Client: The target is a DUF1007 family protein from Vibrio.

Target sequence: MKRYGLLLLMFWVCLPVQAHPHSWISMKTKIVGSDGYITKLSMAWQMDPMTSAYALDGEDVSPAKIKKTLDALAYEAVSNMYQQHYLTQMLVGNKSIDFVKTSKGHYRLDGAKLTLMFDLTLQHPIPLSSSDIRLQVYEPTYYVDMEWQKASDVSLSEQLAKQCKTTLVQPHPTAKQISYAASIPIDVTGDPDLGNLFAQTIKLDCH

Starting minibinder: DEDKKKKEAFEKFEELRKKFSKVIKEHKDKPLTEEQKEELKKDIKDFKKYKPYLLFVNLIQYFFLKKEVEKLIER

Modelled complex:
């Protein structure tokens, strides 16, 4: 009988480097309209606790200064999104609708989480008679995951709700695409075509 | 103008990202020298002026990288 000693090398594995996504935003969105047009999106983007803490790191969060600090951070965040079309695609068929440029926003601090609130005014209001109205909100490299957690996180203003319904459509990334994203470390930005694979779509159907 | 500042900020961010990536990997188990700490503190301080011109994703990434480097400095 050959004696093989069973040596279980318990490898004290360092926690794996966090992979794409590295940051998470939980979204609530109100689609606003009146007089037969879609005119505005009201965004509320809640950041995960770690992203929130890191954004506040080194900032003056004393009670006397917190409001000014949060206002300055919100202005910076909304300003930085302009170059990326506010991470938002409002679509009618194949046409993407532009937004009026804005840097106006505010942060609300809910426990350990920052919620960025800002409005996007459509440069060209969309008639409710339009077909194939869609909304996507995602970060192109998937460094940041952006999700509506449930269908009720998307709402319609009162006039739109009388004529329109929304459907939240989930993405279907393959196991290989999920694994690829998971391989991208925190210090690499990534492929700007990756985020589309994980993006949810809001379909707006109006009568 | 603003487009030139955005291009400069992107280039400076890529420079910072590569430098911080290298420092984080090389100093996981090895302390920084005092000269390295002072250089990195200066890099963080000097980069603040580029924050308004970053892409949003780069601002988020900067938050994470800055914090990882600060942990090494404080160690």

Consultant: All the structures and binding effects discussed here are predicted by computation, and none is measured.

Client: What happens with E2D in the binder's first helix and I60M in its third?

Consultant: The pair is disfavored by the calculation. I60 rests against target T51, Y143 and V144, while methionine keeps only V144. Position 2 has little contact to lose, so a poorer fit of the unbranched methionine is the likelier cause, though the replacements are not separated.

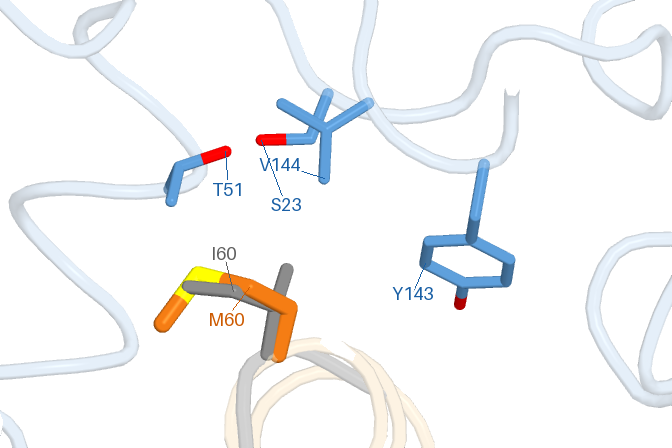
I60M beside target S23, T51, Y143 and V144, with the old side chain gray, the new one orange and target residues blue. Throughout, dashed lines are the polar contacts of just the one model drawn; some don't hold up in repeat predictions, and the text doesn't count them.

Client: What about R17K and S21T in the first helix?

Consultant: This variant scores below the running best, still the starting design. R17 hydrogen-bonds to the backbone of target D187, and S21 also bonds to that residue. Lysine only grazes it, and threonine touches it without bonding. Similar chemistry apparently does not preserve the geometry these bonds need.

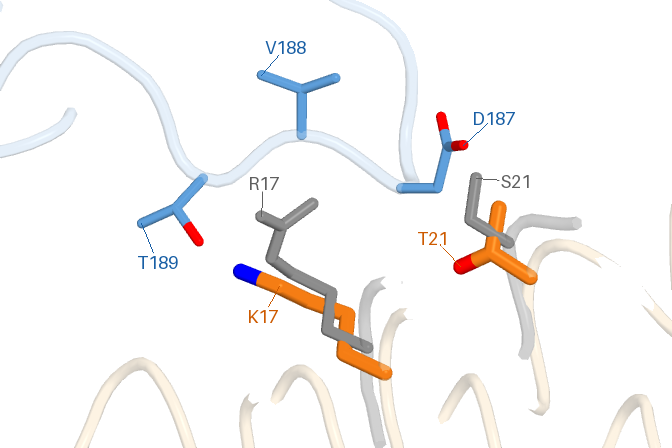
R17K and S21T near target D187, V188 and T189.

Client: And L54N in the loop, with F56Y in the third helix?

Consultant: Together they are predicted to be very harmful. Originally, L54's backbone bonds to target N80, and F56 nestles among hydrophobic target residues including I25, M47, M81 and L87. The variant has no reliably predicted placement, so contacts cannot show which of these more polar side chains is responsible.

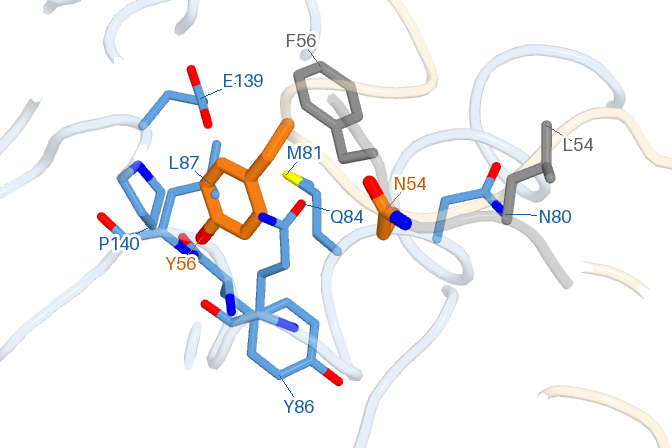
F56Y and L54N laid onto the earlier pose, near target N80, M81, Q84 and L87.

Client: How does the loop replacement L55F fare?

Consultant: It is computed to be unfavorable. Both side chains lie against target Q83 and Q84, but neighboring binder F56 loses its backbone bond and packing with target N80. The bulkier ring may disturb how the loop sits.

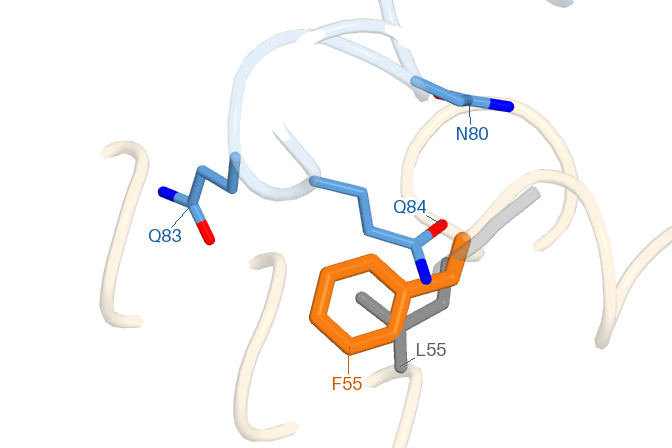
L55F with target N80, Q83 and Q84.

Client: What does K67L do in the third helix?

Consultant: The calculation disfavors it. Lysine lies along target Y54 and forms a salt bridge with D57, whereas leucine merely brushes target M50. Binder K51 also loses its contacts with target E76 and N80. The site seems to suit a long chain with a positive tip.

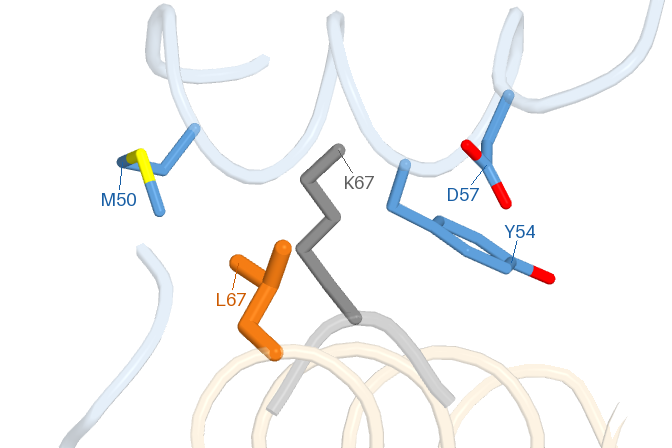
K67L with target M50, Y54 and D57.

Client: And N58D, earlier in that helix?

Consultant: It is predicted to be harmless, but brings no gain and is not kept. Asparagine scarcely reaches target T189 and aspartate has no lasting contact, which may be why the new charge matters little.

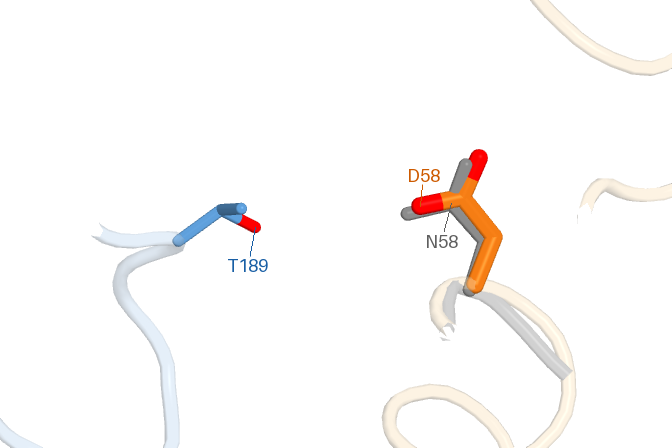
N58D near target T189.

Client: Suppose P52K in the second helix comes with E68F in the third?

Consultant: That scores below the running best. Both positions gain contacts, K52 with target E76 and N80, and F68 with target I186. However, binder K51 lets go of E76, and F56 loses its backbone bond to N80. New contacts can come at the expense of existing ones.

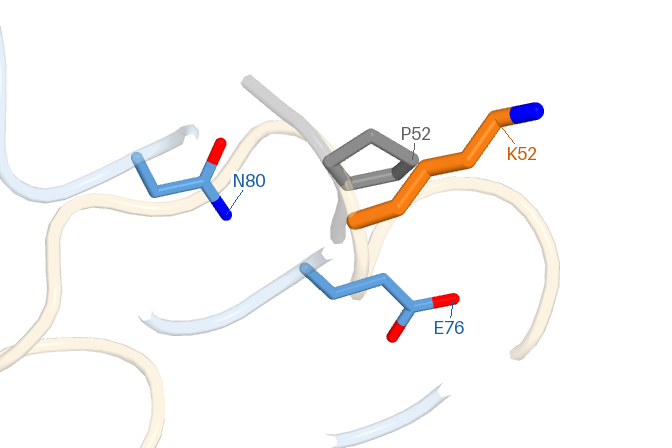
P52K beside target E76 and N80.

Client: What about Y53Q in the second helix with L55A in the loop?

Consultant: The variant scores level with the running best, which stays. Position 53 loses its backbone bond to target Q83, and alanine keeps only the Q84 portion of leucine's packing. Neither large side chain looks essential. Binder K51's salt bridge with target E76 also disappears without a net cost.

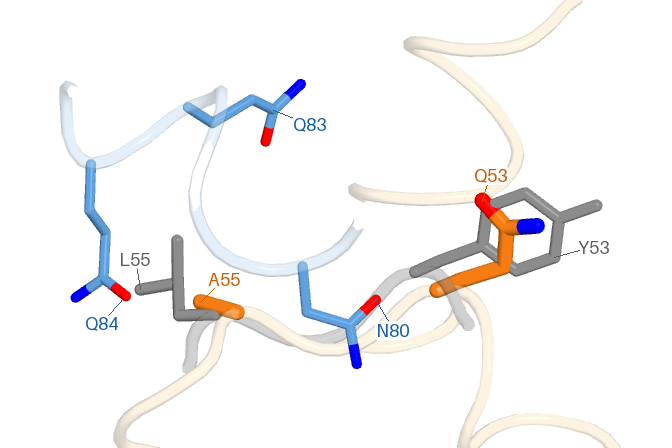
L55A and Y53Q near target N80, Q83 and Q84.

Client: How does F63V in the third helix come out?

Consultant: It is predicted to be harmful. Phenylalanine covers target Y54 and A55, but valine reaches only Y54. Valine may be too short, and its branching next to the backbone generally suits helices poorly.

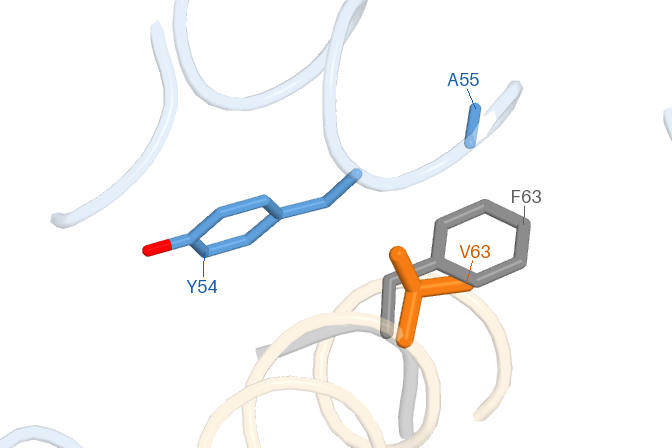
F63V with target Y54 and A55.

Client: And E14D in the first helix with K51E in the second?

Consultant: This combination is computed to be unfavorable. K51 pairs with target E76 and bonds through its backbone to N80. Glutamate gives up both and sits near target E59. Repulsion is a plausible cause, though position 14 also changes, losing a faint contact with target T189.

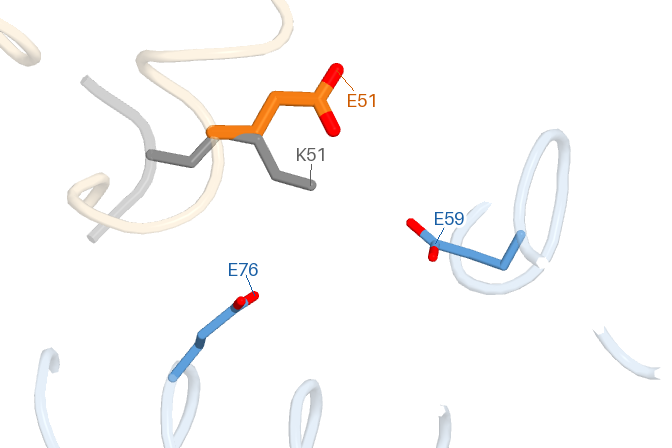
K51E near target E59 and E76.

Client: What follows from F64V in the third helix?

Consultant: It scores below the running best. The ring spans target S23, M50, T51, Y54 and I186. Valine keeps Y54 and I186 and picks up target Y143, but is probably too small to cover this broad patch.

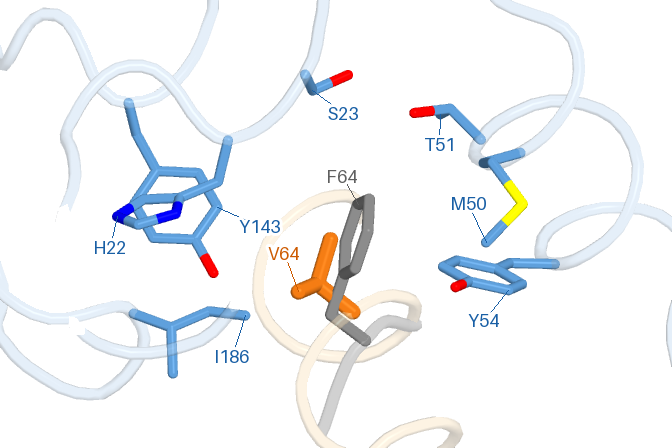
F64V among target S23, M50, T51, Y54, Y143 and I186.

Client: What about K25I in the first helix and K66F in the third?

Consultant: They are disfavored by the calculation. The lysines form salt bridges with target D187 and D57 respectively, and neither hydrophobic replacement finds a stable partner. Binder F56 also loses contacts with target N80, so the cost cannot be assigned to either bridge.

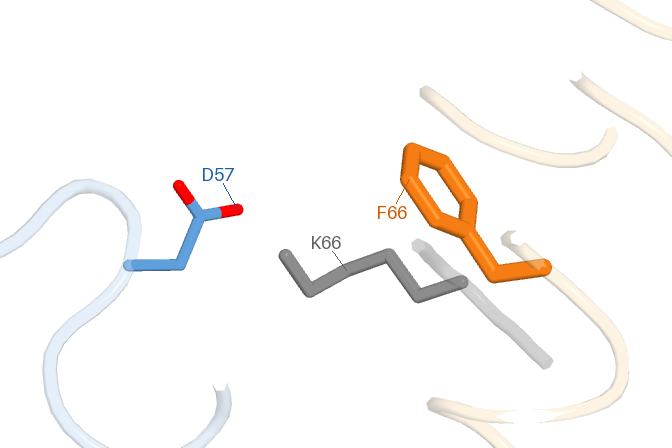
K66F near target D57.

Client: How does L54D fare in the loop?

Consultant: It is computed to be highly unfavorable. The backbone bond to target N80 disappears and the binder shifts, with R17 and S21 losing contacts to target D187. A backbone bond alone does not explain a preference for leucine, but its side chain may hold the loop in shape. That would also fit the earlier variant containing L54N.

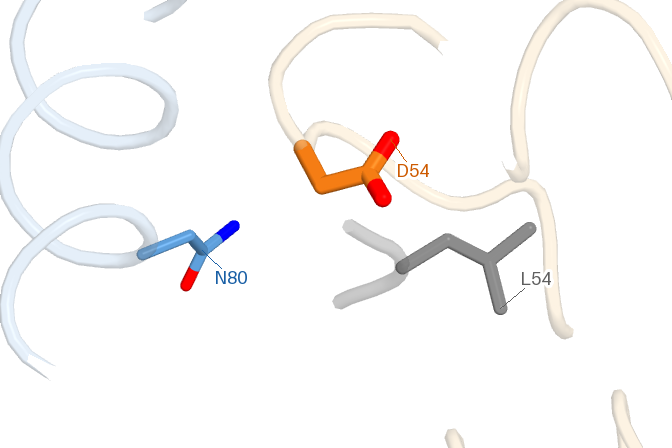
L54D near target N80, with the old binder laid onto the new pose.

Client: And K6R in the first helix with F63L in the third?

Consultant: The pair is favored by the calculation and becomes the running best. Arginine rests on target Q83 as lysine does, and leucine retains both target Y54 and A55. Leucine may offer the reach that valine lacks while suiting the helix. These unchanged partners do not explain the gain, however, and neither replacement can take sole credit.

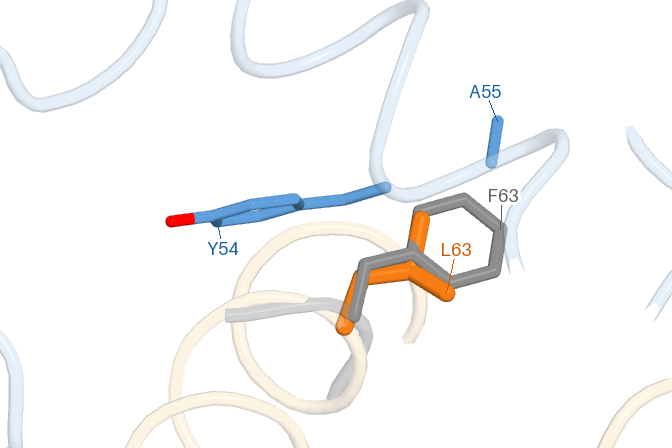
F63L with target Y54 and A55.

Client: On that background, what do L65F and K67R do in the third helix?

Consultant: They are predicted to be harmful. Position 65 keeps target D187 but loses I186. Arginine stays against target Y54 without lysine's salt bridge to D57, so positive charge alone does not secure that pairing. Binder F64 also comes away from target M50 and T51, which may add to the cost.

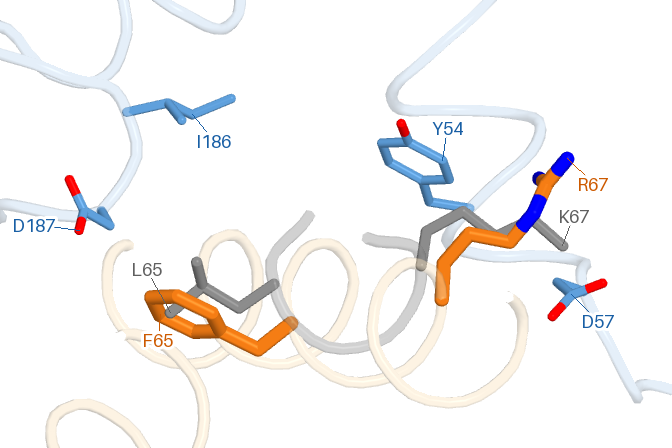
K67R and L65F with target Y54, D57, I186 and D187.

Client: What about K51L together with K67L?

Consultant: That variant scores far below the running best. L51 keeps the backbone bond to target N80 but leaves E76, while L67 keeps target Y54 but cannot pair with D57. Removing both positive charges probably makes the binder a poorer match for this acidic surface.

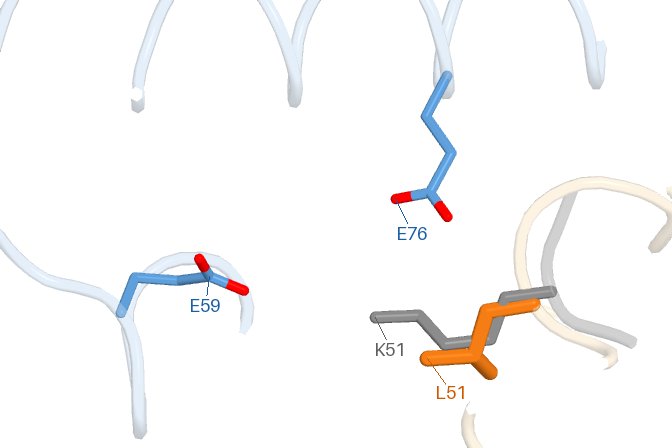
K51L near target E59 and E76.

Client: And F56Y with E70L, both in the third helix?

Consultant: The pair is computed to be neutral and is not carried forward. Tyrosine keeps the backbone bonds and the packing on target N80, M81 and L87, but loses I25. E70L removes a negative charge near target D57, while binder K66 loses its bridge there. Opposing effects could cancel, but the result suggests that L54N is the larger problem in the earlier pairing with F56Y.

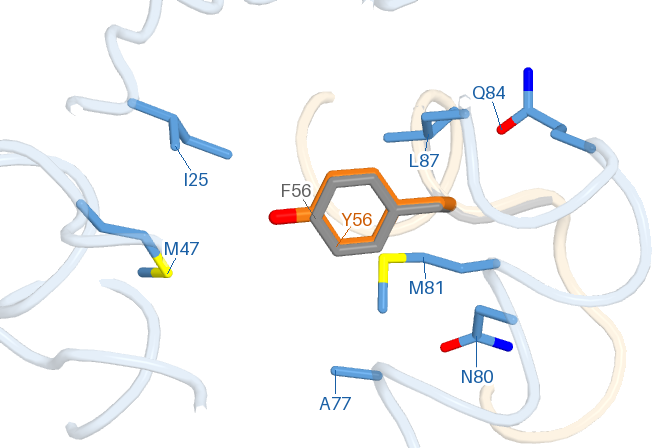
F56Y among target I25, M47, N80, M81, Q84 and L87.

Client: What does L55S do in the loop?

Consultant: It is predicted to be helpful and joins the running best. Leucine leans on target Q83 and Q84, whereas serine only skims N80 and Q84. Elsewhere, binder D3 gains a hydrogen bond to target Q83, R6 trades Q83 for a bond to N80, and P52 takes over from K51 against target E76. A small polar residue may let this region settle differently, consistent with phenylalanine being disfavored and alanine tolerated alongside Y53Q.

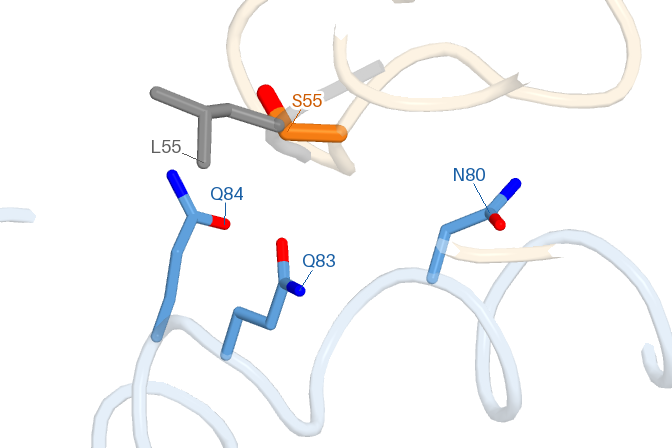
L55S with target N80, Q83 and Q84.

Client: Which design is best overall?

Consultant: The one carrying K6R, L55S and F63L. It scores far above the start, and its interface is predicted with confidence.

Final sequence: DEDKKRKEAFEKFEELRKKFSKVIKEHKDKPLTEEQKEELKKDIKDFKKYKPYLSFVNLIQYLFLKKEVEKLIER

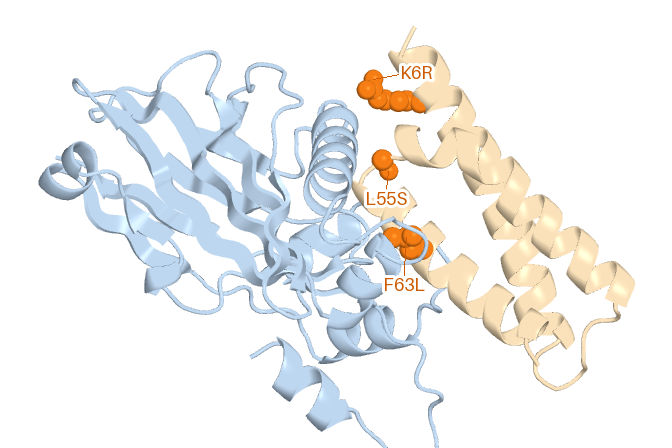
The final complex, with the target pale blue, the binder pale orange and side chains that differ from the start as orange spheres.

Client: What does this target want from a binder?

Consultant: The predictions favor a hydrophobic face on the binder's third helix. It has an aromatic ring at 56 against target M81 and L87, isoleucine at 60 against T51, Y143 and V144, leucine at 63 across Y54 and A55, and phenylalanine at 64 over M50, T51, Y54 and I186.

Around that face, they favor partners for the target's acids: binder K51 near target E59 and E76, K66 and K67 beside target D57, and R17 and S21 bonding to target D187. Most of these are changed only in pairs, so their individual roles are less certain. Near target N80, they favor a loop with leucine at 54 and a small serine at 55, with R6 reaching in from the first helix.

They disfavor polar replacements at 54, a bulky ring at 55, valine at 63 or 64, and trading the lysines that face the target's acids for hydrophobic or negative side chains.